The target is a bacterial BrnT family toxin: MIFEWDEEKNELNKSKHGISFEKATEVFDDPDRVEYFDELHSDEEDRWIVIGYAGDILFVVFTERESGNVTRLISARRATAYERREYYGNN

The starting binder was a nanobody, numbered sequentially along its chain: QVQLAETGGGLVQPGGARTLSCAASESILSMKAMGWYRQAPGKPRELVAEILSNGQIYYGDSLKGRFTISRDNAANTVNLQMNNLAPEDTALYYCNAFVKRNGVLTDYWGQGTQVTVSS

Co-folded model of the target and the binder:
Amino acid sequence: MIFEWDEEKNELNKSKHGISFEKATEVFDDPDRVEYFDELHSDEEDRWIVIGYAGDILFVVFTERESGNVTRLISARRATAYERREYYGNN
Amino acid sequence: QVQLAETGGGLVQPGGARTLSCAASESILSMKAMGWYRQAPGKPRELVAEILSNGQIYYGDSLKGRFTISRDNAANTVNLQMNNLAPEDTALYYCNAFVKRNGVLTDYWGQGTQVTVSS
Repeated sequence: MIFEWDEEKNELNKSKHGISFEKATEVFDDPDRVEYFDELHSDEEDRWIVIGYAGDILFVVFTERESGNVTRLISARRATAYERREYYGNN
Repeated sequence: QVQLAETGGGLVQPGGARTLSCAASESILSMKAMGWYRQAPGKPRELVAEILSNGQIYYGDSLKGRFTISRDNAANTVNLQMNNLAPEDTALYYCNAFVKRNGVLTDYWGQGTQVTVSS
């Protein structure tokens, strides 16, 4: 899987959430991850959410590029208690 | 129906310690998650601590380092050890169990136990 992101957004994400996009890519190696469509933010480009483990349970927003060959990270943060229930309630 | 019974609440001096216990009417090994929440007057209910079925533990952000959650499989209880208590810890503490049964996800709540830290 090939990942990309805007480096300026990565720096902002580290400042705001304490999580690098490099670290956030690890959620895609989690076989128990939960992915779903982000209907609220999919106006001009389809956006997806993954909830998965990378040292903690993370909430990562991404889009697909190059016909699904490239995964573009948009934001990453720790999952809330409610979002963790999506993760462990479905597994 | 899962029934949860909290014990261990009461009045405590600042800097003191207290252990809350939650007894479950069904095996705690079958729960997806168990934990403790609290609600102070005029505030929303907030996570204190939870244990997931895989053993992972999460604490509320303002509580880490002072509180410890554990499971006692022999007693079928989930316990919350609270140390160095302060007046801002005064709240009604609820036990919670998150259960998947016949494909349905359900939260069960205890009646709550009051912890009051005198100022």

Every structure and every effect on binding described here was computed by prediction, and none was measured.

The first design carried K32Y/E50L/L105Q/D107Q, spread across the binder's three CDR loops. The starting nanobody had no reliable placement on the target, so the old residues had no assignable partners. This variant was predicted to be a worse binder than the start. It also lacked a reliable placement, leaving no contacts to explain the difference.

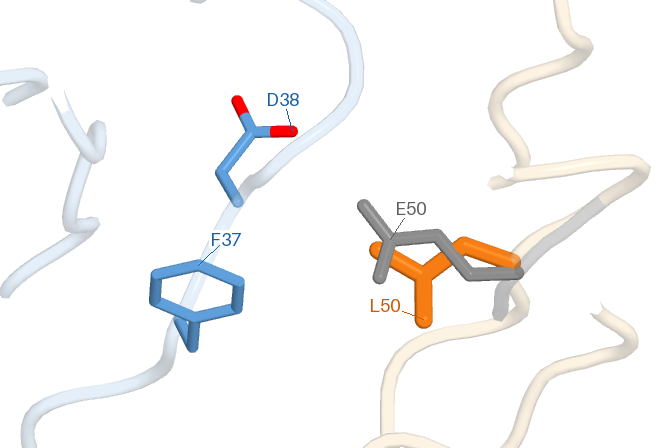
E50L, with the old binder laid onto the new pose near target Phe37 and Asp38; close-ups show old side chains in gray, new ones in orange and target residues in blue. In every panel, a dashed line is a polar contact in that particular model; only those that persist from model to model count as bonds in the text.

A33L/L52A enlarged a CDR1 side chain and shortened one in CDR2, neither with known partners. One would expect this design to bind more tightly than the start, and it became the best design so far. A well-defined complex appeared, with binder Leu33 against the target's helical Arg85 and Tyr88, and binder Ala52 against Tyr88. Moving bulk between the loops may have made room for the tyrosine ring while giving it a nonpolar neighbor.

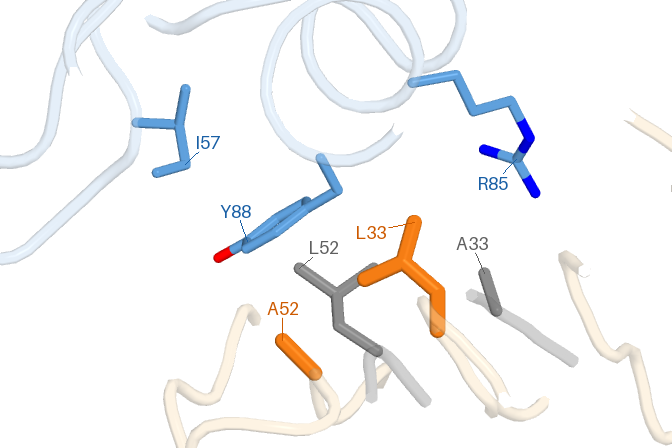
A33L/L52A with target Ile57, Arg85 and Tyr88.

Next came K32N/N54R/Y59H/K100R. Binder Lys32 and Lys100 had hydrogen-bonded to the backbone of target Asn91 and Gly89, respectively. Binder Asn54 had grazed target Tyr88, and Tyr59 had made a backbone hydrogen bond to target Arg78. Swapping in these residues left a far weaker predicted binder than the best design so far. The complex was no longer well defined. The lysines' reach may have mattered, but their loss could not be separated from the other mutations.

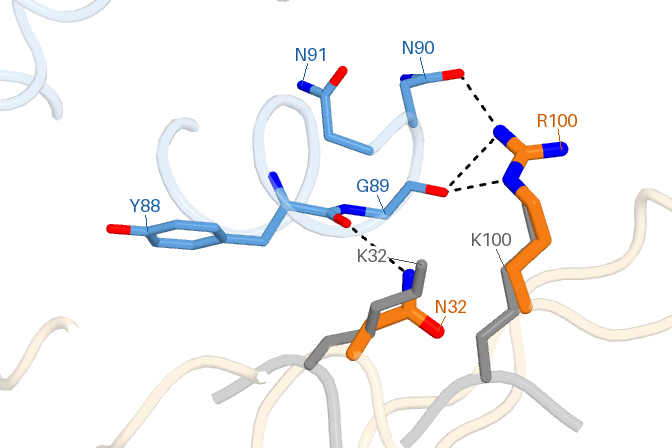
K32N/K100R with target Tyr88, Gly89, Asn90 and Asn91.

A52S/N96R changed the binder's Ala52, which lay against target Tyr88, and its CDR3 Asn96, which hydrogen-bonded to target Arg85. The design came out as a much weaker predicted hit than the best design so far, and it had no dependable pose. An arginine facing Arg85 would bring like charges together, while serine would add polarity beside the ring. Either could have contributed.

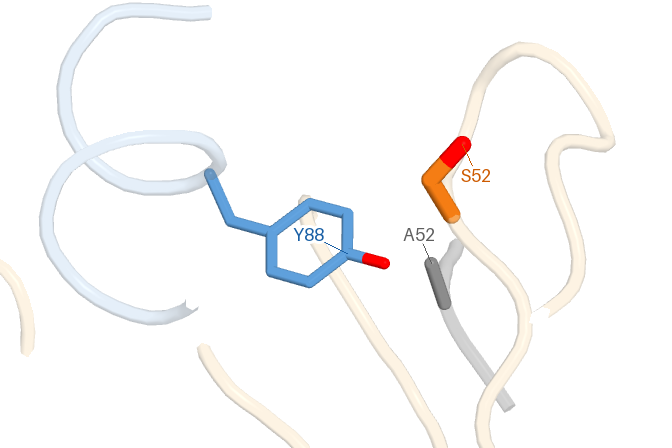
A52S with target Tyr88.

E50G/Y58L altered CDR2. Binder Glu50 had lain against target Arg84 and formed a salt bridge with it. Binder Tyr58 had touched target Asp56, Arg78 and Arg84, hydrogen-bonding to Arg78 and the backbone of Ala79. These mutations greatly weakened predicted binding, and the binder could not be placed with confidence. Removing both a complementary charge and a broad ring probably left Arg84 poorly accommodated.

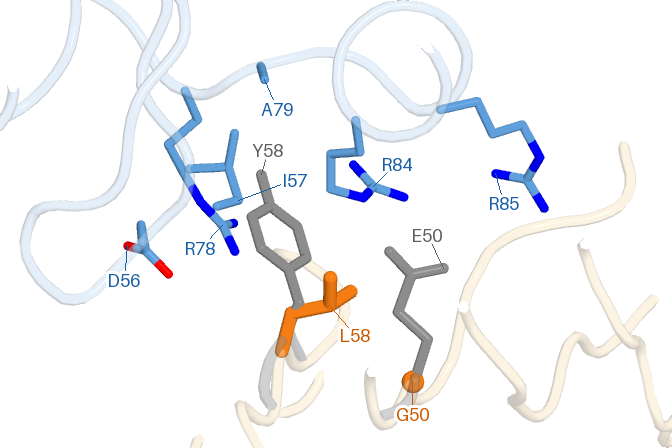
E50G/Y58L laid onto the earlier pose, with target Asp56, Arg78, Ala79, Arg84 and Arg85.

S53N changed a CDR2 serine that had no consistent partner on the target. Predicted affinity stayed about level with the best design so far, and the mutation was not kept. The asparagine found no partner either, suggesting that this position could hold either small polar residue without affecting the interface.

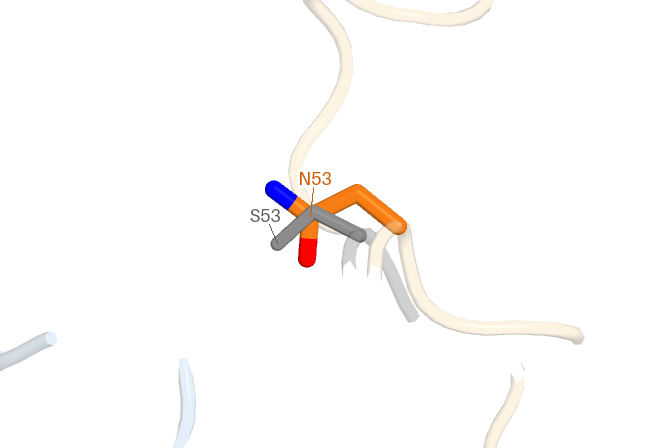
S53N, with no target residue close enough to be drawn.

In Q56G/N102R, binder Gln56 had rested on the target's strand residue Tyr53 and hydrogen-bonded to its Tyr88, whereas Asn102 in CDR3 had no lasting contact. The variant was predicted to be a worse binder than the best design so far. Neither new residue engaged the target. Losing the glutamine's contacts was the likelier cause, since glycine has no side chain to reach across the gap.

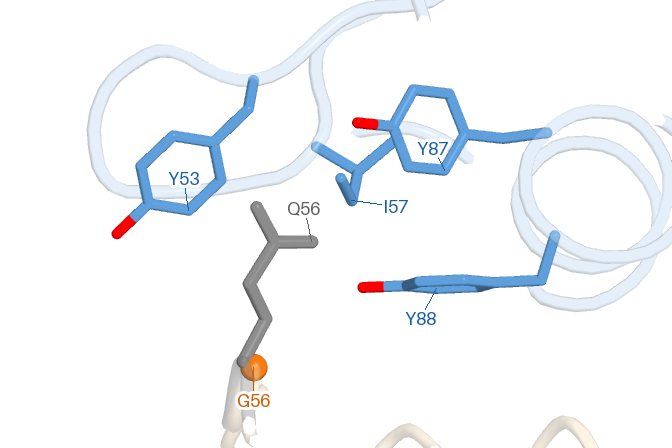
Q56G with target Tyr53, Ile57, Tyr87 and Tyr88.

Y59R/L105Q replaced binder Tyr59, with its backbone hydrogen bond to target Arg78, and binder Leu105, which touched target Gly89. One would expect this design to bind about as tightly as the best design so far, which stayed in place. Arg59 lost contact, while Gln105 still touched Gly89 and hydrogen-bonded to its backbone. Elsewhere, binder Tyr58 gained packing and a hydrogen bond with target Tyr88, and Lys100 settled against Gly89. However, binder Gln56 lost its partners and Glu50 its packing against target Arg84. Gains and losses may have cancelled.

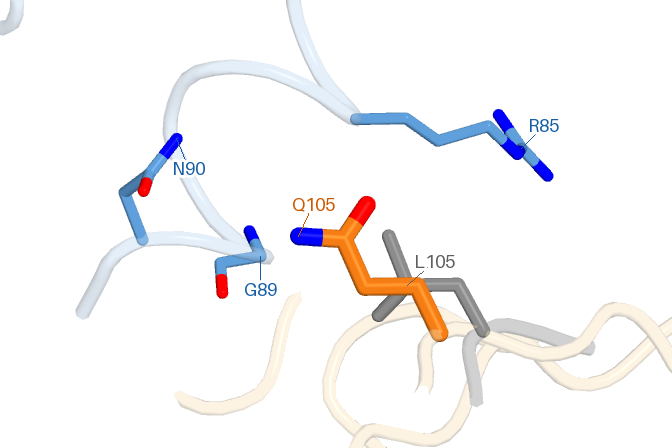
L105Q with target Arg85, Gly89 and Asn90.

Q56I/F98E again changed binder Gln56, the partner of target Tyr53 and Tyr88, along with CDR3 Phe98, which covered target Arg85 and Gly89. Swapping in this pair gave a far weaker predicted binder than the best design so far. No reliable pose remained. Although glutamate could complement an arginine's charge, it could not supply a flat ring against the helix. That was a plausible cause, but the isoleucine's share was unknown.

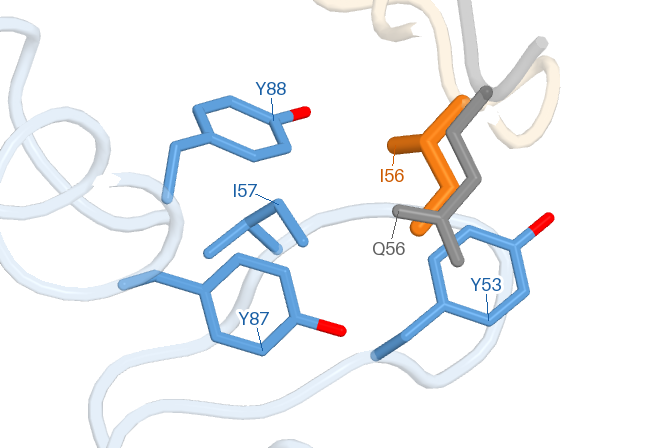
Q56I with target Tyr53, Ile57, Tyr87 and Tyr88.

L33P/N54L/Y58K/F98G involved every CDR. Binder Leu33 and Phe98 had lain on the target helix around Arg85, Asn54 had brushed target Tyr88, and Tyr58 had contacted target Asp56, Arg78, Ala79 and Arg84. This was a much weaker predicted hit than the best design so far, and its placement was uncertain. The mutations probably removed too much packing surface, and Lys58 would have added positive charge near the target's arginines.

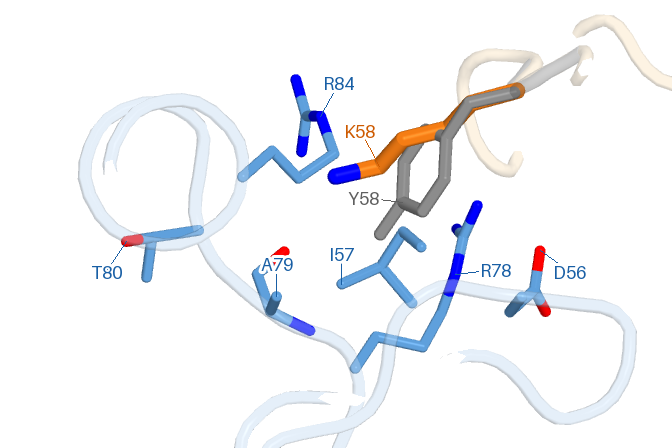
Y58K laid onto the earlier pose, with target Asp56, Arg78, Ala79 and Arg84.

Y58F removed only the hydroxyl from binder Tyr58, the residue that touched target Asp56, Arg78 and Arg84 and hydrogen-bonded to Arg78 and the Ala79 backbone. The mutation strengthened predicted binding and was carried forward. Phe58 now sat against target Ile57, Arg84 and Tyr88. Binder Tyr59 and Asp61 lost their hydrogen bond and salt bridge, respectively, to target Arg78, and Glu50 lost its packing on Arg84. A nonpolar ring in this more hydrophobic setting was apparently worth more than those contacts.

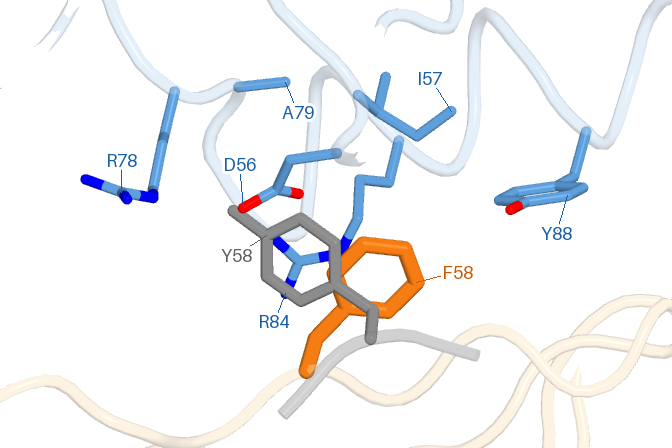
Y58F with target Asp56, Ile57, Arg78, Ala79, Arg84 and Tyr88.

L33D/N54L exchanged binder Leu33, which lay against target Arg85 and Tyr88, and binder Asn54, at the fringe of Tyr88. Predicted affinity fell far below that of the best design so far, and the complex lost definition. Position 33 may have needed nonpolar bulk more than a charge opposite Arg85, although Leu54 could also have been responsible.

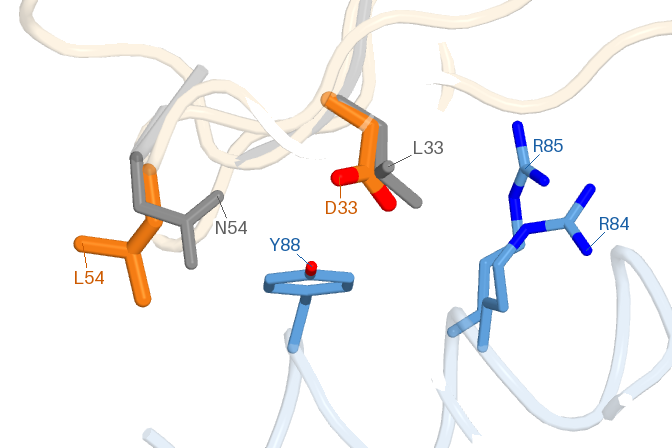
L33D/N54L laid onto the earlier pose, with target Arg84, Arg85 and Tyr88.

F98L/K100Y changed CDR3, where Phe98 covered target Arg85 and Gly89 and Lys100 hydrogen-bonded to the Gly89 backbone. The variant was predicted to be a far worse binder than the best design so far. It had no trustworthy pose. Leucine may have been a poor substitute for a flat ring, or tyrosine for a flexible, charged donor to the backbone.

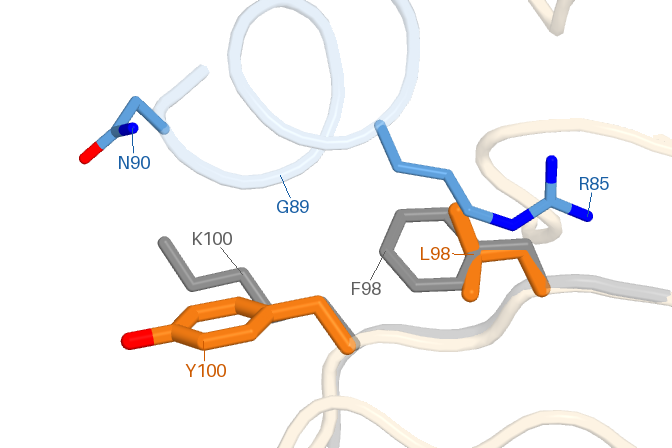
F98L/K100Y laid onto the earlier pose, with target Arg85, Gly89 and Asn90.

N54D/L105T altered binder Asn54, in glancing contact with target Tyr88, and binder Leu105, which lay on target Gly89. One would expect this design to bind more tightly than the best design so far, and both mutations were kept. Asp54 rested against Tyr88 and hydrogen-bonded to it, while Thr105 only grazed Gly89. A carboxylate is a good acceptor for a tyrosine hydroxyl, making Asp54 the likelier contributor, though it was not tested alone.

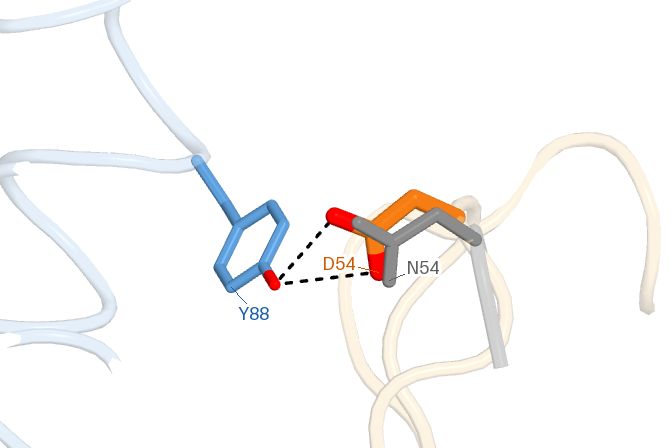
N54D with target Tyr88.

S53R/F58Y changed binder Ser53, which now lightly touched target Tyr88, and restored the hydroxyl to Phe58, which sat against target Ile57, Arg84 and Tyr88. Swapping in these residues left a far weaker predicted binder than the best design so far. Arg53 found no steady partner. Tyr58 kept the ring's contacts and hydrogen-bonded to Tyr88, but binder Asp54 lost its hold on that residue. The hydroxyl may have competed with Asp54, or the neighboring arginine may have drawn it away.

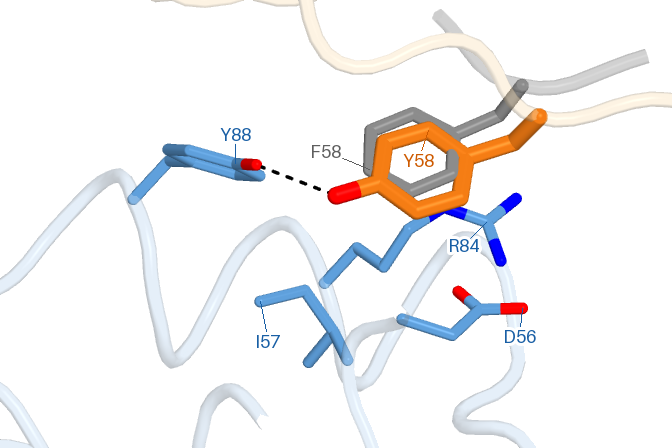
F58Y with target Asp56, Ile57, Arg84 and Tyr88.

In L29A/M34I/Q56L/V104E, only binder Gln56 had a steady partner, target Tyr53; Leu29 and Met34 in CDR1 and Val104 in CDR3 had none. This design was a stronger predicted hit than the best design so far and replaced it. Leu56 lay against both Tyr53 and Ile57 of the target, while the other new residues stayed out of contact. Leucine probably suited these hydrophobic strand residues, although indirect effects of the other mutations could not be excluded.

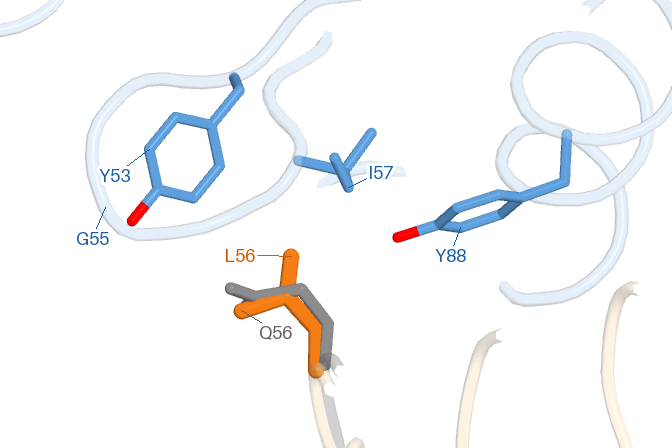
Q56L with target Tyr53, Gly55, Ile57 and Tyr88.

The best design overall carried L29A/A33L/M34I/L52A/N54D/Q56L/Y58F/V104E/L105T. It had a confidently modelled interface and was predicted to bind far better than the start.

Its sequence was: QVQLAETGGGLVQPGGARTLSCAASESIASMKLIGWYRQAPGKPRELVAEIASDGLIFYGDSLKGRFTISRDNAANTVNLQMNNLAPEDTALYYCNAFVKRNGETTDYWGQGTQVTVSS

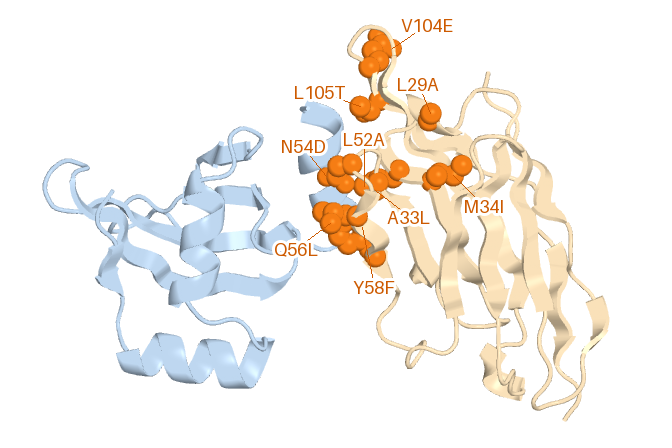
The whole final complex, with the target in pale blue, the binder in pale orange and side chains that differ from the start as orange spheres.

The predictions favored a binder that gripped the target helix bearing Arg84, Arg85, Tyr88 and Gly89 and also covered the strand residues Tyr53 and Ile57. Around Tyr88, they favored nonpolar bulk from binder Leu33, a small Ala52, an acceptor in Asp54 and a ring without a hydroxyl in Phe58. Binder Leu56 extended this hydrophobic surface onto the strands.

The target's arginines were met by acidic and polar groups. Binder Glu50 formed salt bridges with Arg84 and Arg85, while Arg85 also paired with binder Asp107 and hydrogen-bonded to Asn96 and framework Tyr37. Binder Phe98 covered Arg85 and Gly89, Thr105 touched Gly89, and Lys100 and Lys32 hydrogen-bonded to the target backbone at Gly89 and Asn91.

The predictions disfavored designs that put positive charge near the target's arginines, removed the rings at binder positions 58 or 98, replaced Leu33 with proline or aspartate, or stripped the side chain from position 56. Most of these warnings came from combined mutations, so individual blame remained uncertain. The cleanest lesson came from binder position 58, where the predictions preferred a well-seated nonpolar ring even at the cost of hydrogen bonds.